# Designing a minibinder for a DUF5063 protein

The target was a DUF5063 domain-containing protein from Bacillota.

Target sequence: MLVGEIQQTTIMIGIFKPGSQPIQQYHYKSAFSGGLIVDKDKATEFYELANEYCRFIVGNEITADSVSHLMELLMKLYFSAMYLPEAEPETIDSSLVPLESVQIRLSNHISPVYWEVFDPYVEEEPVCGDLTDDFSDIAGNLRNGMKEYEAGRVGNAVFEWKLSFNSHWGQHVVDALRALHAVRCR

Starting binder: SERRKKKRAKEYILREAEEMGYNEETREEAFEYLLYVIVHIRGITVEEFVEIFEEVEAELERR

The predicted pose of the binder on its target:
């Protein structure tokens, strides 16, 4: 398949992991078949946290004074994401949109680079992590789901947030929190 | 850096392919799933994904 053809392809069938069931969750429906009422409440809660994080990271220089608040936001996001349900996407009409780039302003008194490991269950040399990369990638993944939520496609939003949490930004949160803890305690 | 992102992406693809039971029969399904995750979610370019996926295929076929 040519690269150009890949970029033009609508990816519908391939968004389910092979061997996974397309619909896994037992759903408790209201008498009106309004969908996942509990999921909407959790989706709204997550959206508000995601929006707060994104506004904070874009609107502020990150300094020692802001580390505790940023850690709080990241911890709340992680906790809330753990309890997001596995959602079935309604329809993903996704051209392969690049991950949104978010500009991060970090104080000169905070080193963006730190030591981490790719997989804590594999013996390997440490690698260099980057706080600005962490914050930017988290924001980009959150905003992709926020766009779906703001368009009224809540099922798609939850799908995006949960999949990207499990496959990408969840790890960035944990890595960033470890580095921020060190900054906070110096 | 871009190099660390590519390395993480390759390691992710290897792990997921092994869990999926990658083979010629599941290749198309695996490709589409991994394309979505690696490009859309992790922010790797399509061109880079194709290169990495081909490297992984070669490694898995040698095993």

Every structure and outcome here was computed, and none rests on a binding experiment.

## E19->Y + H40->N

Binder E19 formed a salt bridge with target K17, and binder H40 hydrogen-bonded to target E160. The variant ranked lower than the starting design, which remained the reference. Y19 found no steady partner, while N40 turned to target L96 and the backbone of S95 and V97. The binder shifted, also losing its E16 salt bridge to target K17. Either mutation could have been responsible.

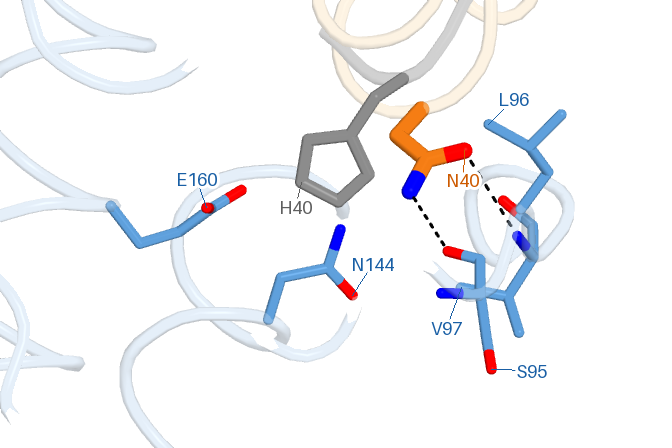
H40->N near target S95, L96, V97, N144 and E160, with the old side chain gray, the new one orange and target residues blue. These views use one predicted model apiece and draw its polar contacts as dashes; some don't hold up in repeat predictions, and the text doesn't count them.

## I41->A

Binder I41 packed against target L163, S164 and H168, and its backbone hydrogen-bonded to N141 and H168. Alanine ranked far lower, with no reliable placement of the binder. A methyl group probably could not fill the space that isoleucine occupied, and the backbone bonds may have depended on that packing.

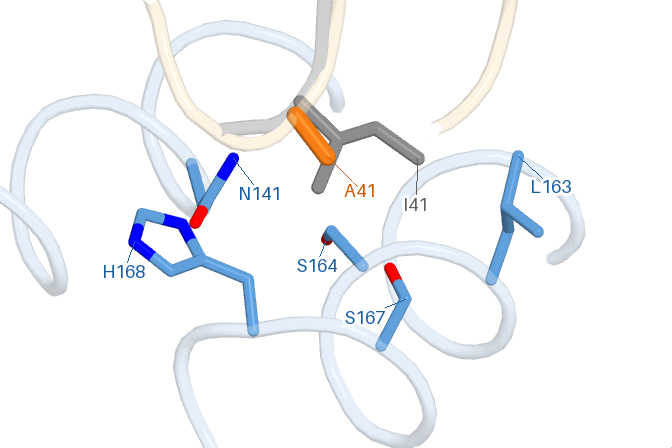
I41->A among target N141, L163, S164, S167 and H168.

## R4->H + G43->Y

Binder R4 lay against target C128 and hydrogen-bonded to its backbone; G43, in a binder loop, grazed target L99. This pair was far inferior by the score and gave no dependable complex. Histidine lacks arginine's reach and steady charge, and tyrosine may have strained a loop suited to glycine, but the two effects were not separated.

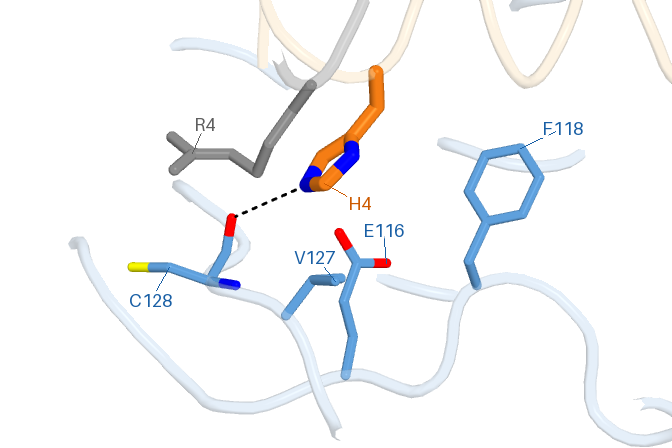
R4->H near target E116, F118, V127 and C128.

## H40->N

Here binder H40, the partner of target E160, was replaced on its own. The variant ranked lower. N40 rested on target L96 and bonded to the backbone of V97, while binder F31 gained contact with target M1. These contacts apparently did not repay the lost bond to E160, which the shorter asparagine may have struggled to reach.

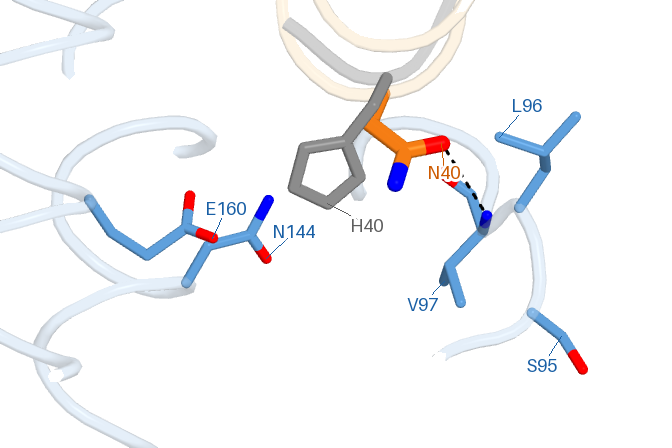
H40->N beside target S95, L96, V97, N144 and E160.

## R15->G

Binder R15 only brushed target D119. Glycine ranked about level with the reference and was not kept. It made no lasting contact, although binder R8 gained a hydrogen bond to the backbone of target F118. The arginine at 15 seemed to have contributed little.

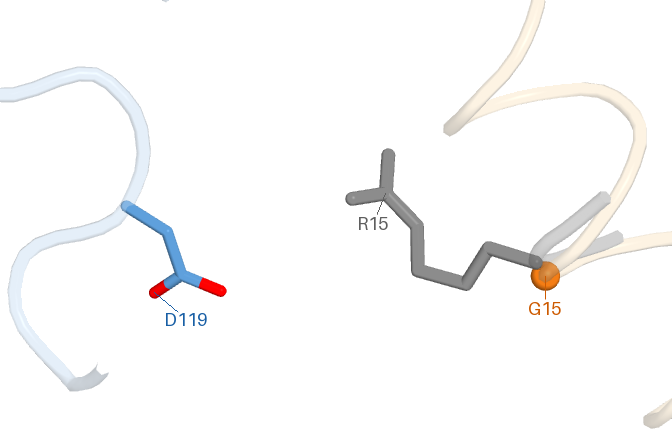
R15->G near target D119.

## E29->D + I41->Q

Binder E29 touched target P18, and I41 sat against target L163, S164 and H168. The variant ranked far lower, and its position on the target was uncertain. Glutamine offers bulk but is polar, so the result fitted a need for hydrophobic packing at 41, though D29 may have shared the blame.

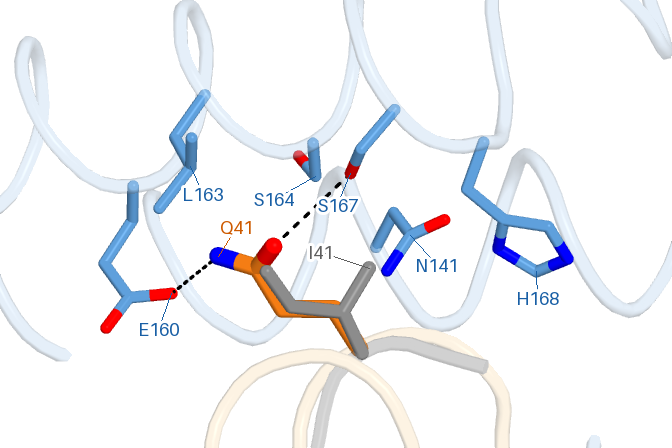
I41->Q among target N141, E160, L163, S164, S167 and H168.

## Y33->F + I41->A

Binder Y33 covered target F16, K17 and P18 and made a backbone hydrogen bond with G14; I41 occupied its site by target L163. By the score this combination was far inferior, again without a trustworthy pose. I41->A alone had done similar damage, so little could be learned about removing the tyrosine hydroxyl.

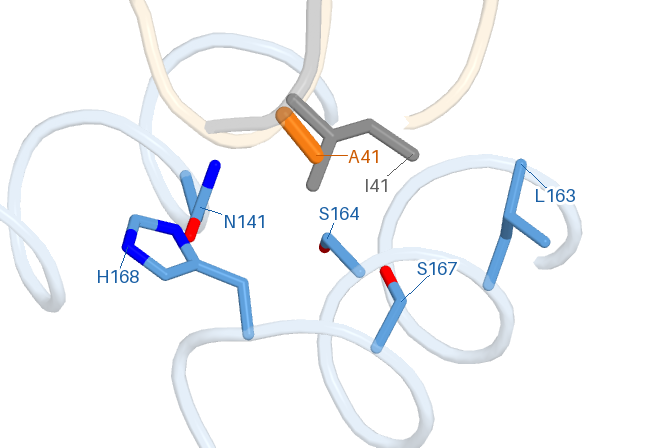
I41->A with target N141, L163, S164, S167 and H168.

## R8->Q + E11->R

Both residues, on the binder's first helix, packed against target F118. R8 also formed salt bridges with target E116 and D175, whereas E11 lay near the like-charged E124. The variant ranked higher and became the reference. Both new side chains kept the F118 contact; Q8 gave up the salt bridges, and R11 formed one with E124. Relief of repulsion at 11 plausibly outweighed the loss at 8.

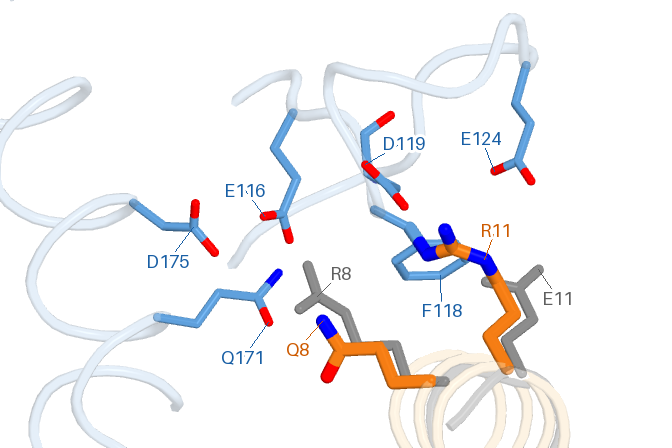
R8->Q + E11->R facing target E116, F118, D119, E124, Q171 and D175.

## E19->R

Binder E19 was still paired with target K17. Reversing its charge proved inferior by the score. R19 had no stable contact, and the binder moved, losing the contacts of its E16 and Y33 with target K17 and of its K7 with target F118. The cost may have come from this wider rearrangement as much as from the broken pair.

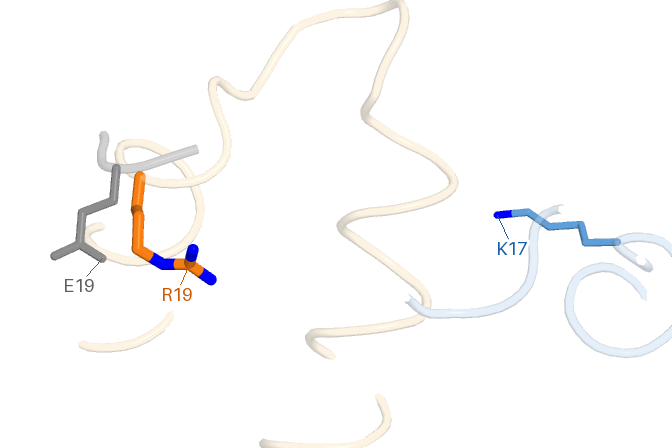
E19->R near target K17.

## E29->Y + E32->S

In the reference, binder E29 scarcely reached target P18, and E32 had no consistent partner. The variant ranked lower. Y29 packed on target I13 and P18, and S32 on I13, but binder Y33 and Y36 lost contact with target I15 and I92, respectively. The new packing may have displaced more useful packing along the second helix.

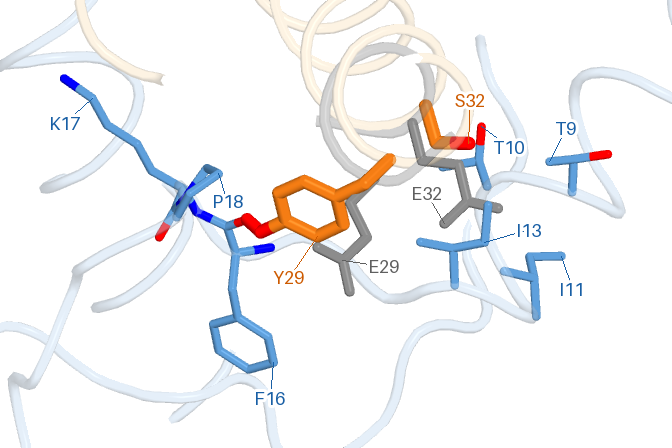
E29->Y + E32->S near target T9, T10, I11, I13, F16, K17 and P18.

## I38->V + R42->M

Binder I38 made no steady target contact, while R42 lay on target H168 and hydrogen-bonded to the backbone of S167. The variant was superior by the score and became the reference. V38 stayed out of contact, and M42 kept the H168 packing. Elsewhere, binder R4 exchanged its bond to target C128 for salt bridges with D134 and D175, and binder K7 paired with target E124. Methionine may have suited the histidine ring while letting the first helix settle, but neither mutation was tested alone.

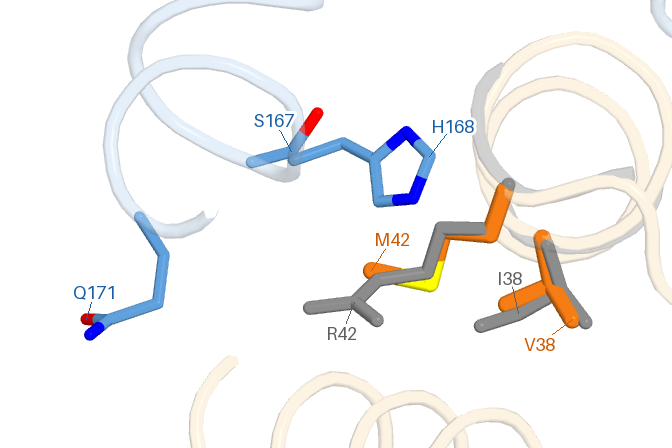
R42->M + I38->V with target S167, H168 and Q171.

## E16->D + E29->I

Binder E16 formed a salt bridge with target K17, and E29 rested on target P18. The ranking hardly moved, so the reference stood. The shorter D16 lost its partner, I29 reached target I23, and the pose shifted, separating binder H40 from target N144 and binder V46 from target V3. Gains and losses may have cancelled.

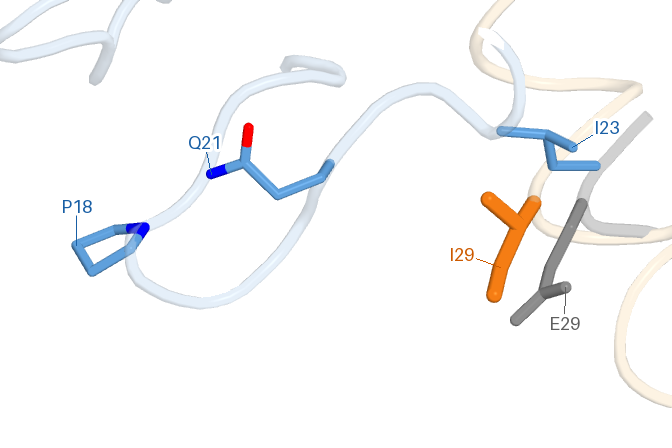
E29->I near target P18, Q21 and I23.

## E28->W + Y36->V

Binder E28 had no regular partner; Y36 packed on target I15 and L163 and hydrogen-bonded to E160. The variant ranked about the same and was set aside. W28 made no steady contact, and V36 packed on target L96, which binder V39 no longer touched. New contacts from binder S1 and R3 to target C128 and V127 may have offset the loss of the tyrosine.

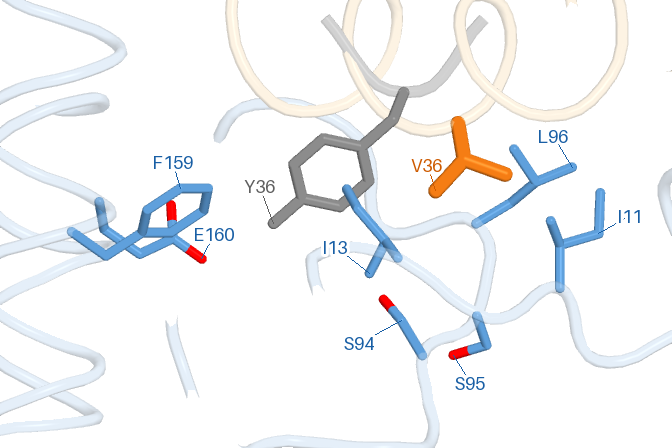
Y36->V near target I11, I13, S94, S95, L96, F159 and E160.

## R11->S

Binder R11 now packed on target F118, bonded to its backbone and formed a salt bridge with D119. Serine was neither superior nor inferior by the score, and R11 stayed. S11 retained only the F118 packing. This suggested that the earlier gain owed more to removing a negative charge than to adding a positive one.

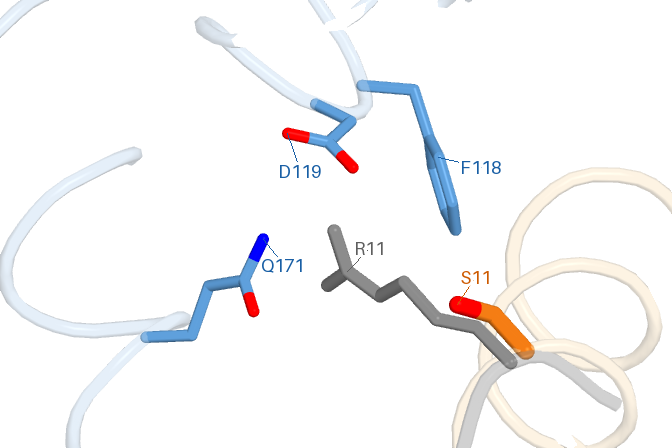
R11->S beside target F118, D119 and Q171.

## Q8->R

Binder Q8 packed on target F118. Restoring the original arginine ranked higher, and this variant became the reference. R8 recovered its salt bridges to target E116 and D175 and packed on F118 and Q171. Binder R4 gained contacts with target Y114 and V127, though binder R11 lost target D119. A long, positive side chain appeared to suit this acidic patch, implying that R8->Q had been a handicap carried along with a helpful mutation.

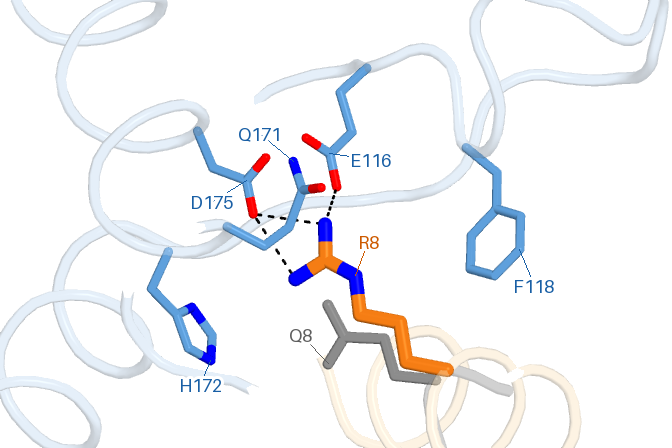
Q8->R facing target E116, F118, Q171, H172 and D175.

## E2->R + E19->R

Binder E2 had no persistent contact, and E19 was paired with target K17. The variant ranked roughly level and was not adopted. R2 found no partner. R19 packed on K17 despite their like charges and bonded to the backbone of target P18, while binder R15 paired with target D119. These contacts may explain why R19 was tolerated here, although the reference had changed and R2 was also present.

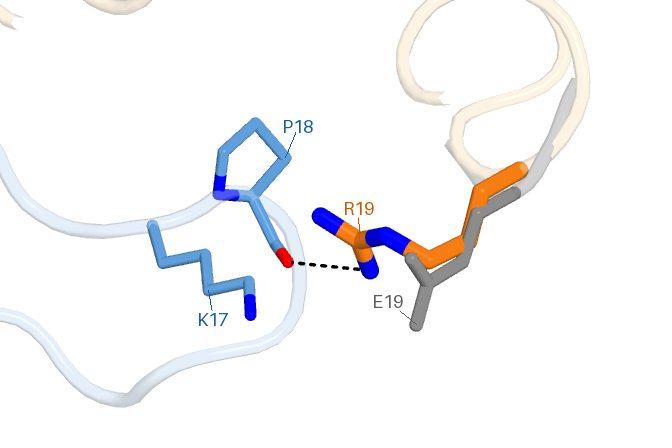
E19->R beside target K17 and P18.

## I13->V

Binder I13 had no steady contact with the target. Valine left the ranking essentially unchanged and was not retained. It made no such contact either, so trimming one carbon here probably mattered little to the interface.

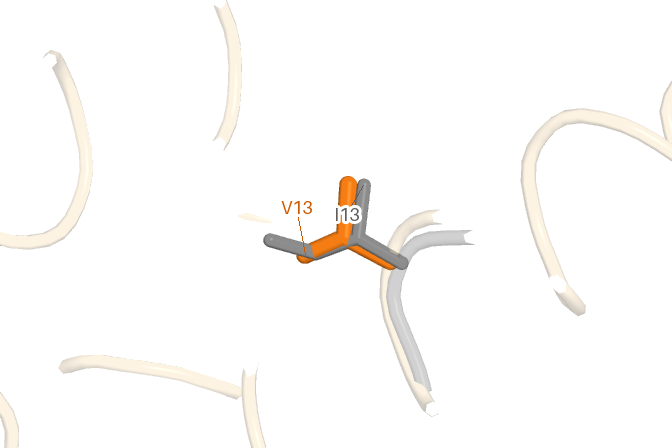
I13->V, with no target residue close enough to be drawn.

## The best design

The best design was the reference established by Q8->R. It differed from the start by E11->R + I38->V + R42->M, ranked far higher, and had a confidently predicted interface.

Final binder: SERRKKKRAKRYILREAEEMGYNEETREEAFEYLLYVVVHIMGITVEEFVEIFEEVEAELERR

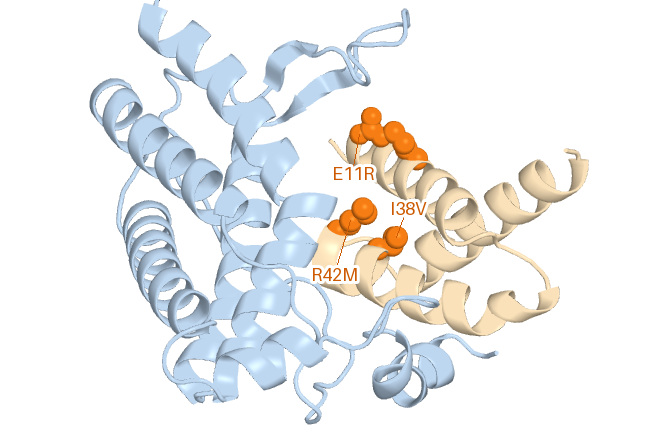
The final complex, with the target pale blue, the binder pale orange and side chains that differ from the start as orange spheres.

## What the predictions favored

The predictions favored a bulky hydrophobic side chain at binder position 41, against target L163, S164 and H168; every variant with alanine or glutamine there ranked far lower. Beside it, H40 was preferred to asparagine, probably for its bond to target E160. M42 packed on target S167 and H168, although its benefit was never separated from that of V38.

On the first helix, they favored positive side chains facing the acidic patch around target E116, D133, D134 and D175. The evidence was clearest for binder R8, with R4, K5 and K7 adding modelled salt bridges. At binder position 11, arginine or serine served, and a negative charge near target E124 seemed best avoided.

Binder Y33 covered target F16 to P18, and E19 was the safer choice opposite target K17. Binder L35 and V46 supplied hydrophobic packing near target I6 but went untested. Binder positions 13, 15 and 36 tolerated the smaller residues tried, while extra packing from 29 and 32 brought no predicted gain.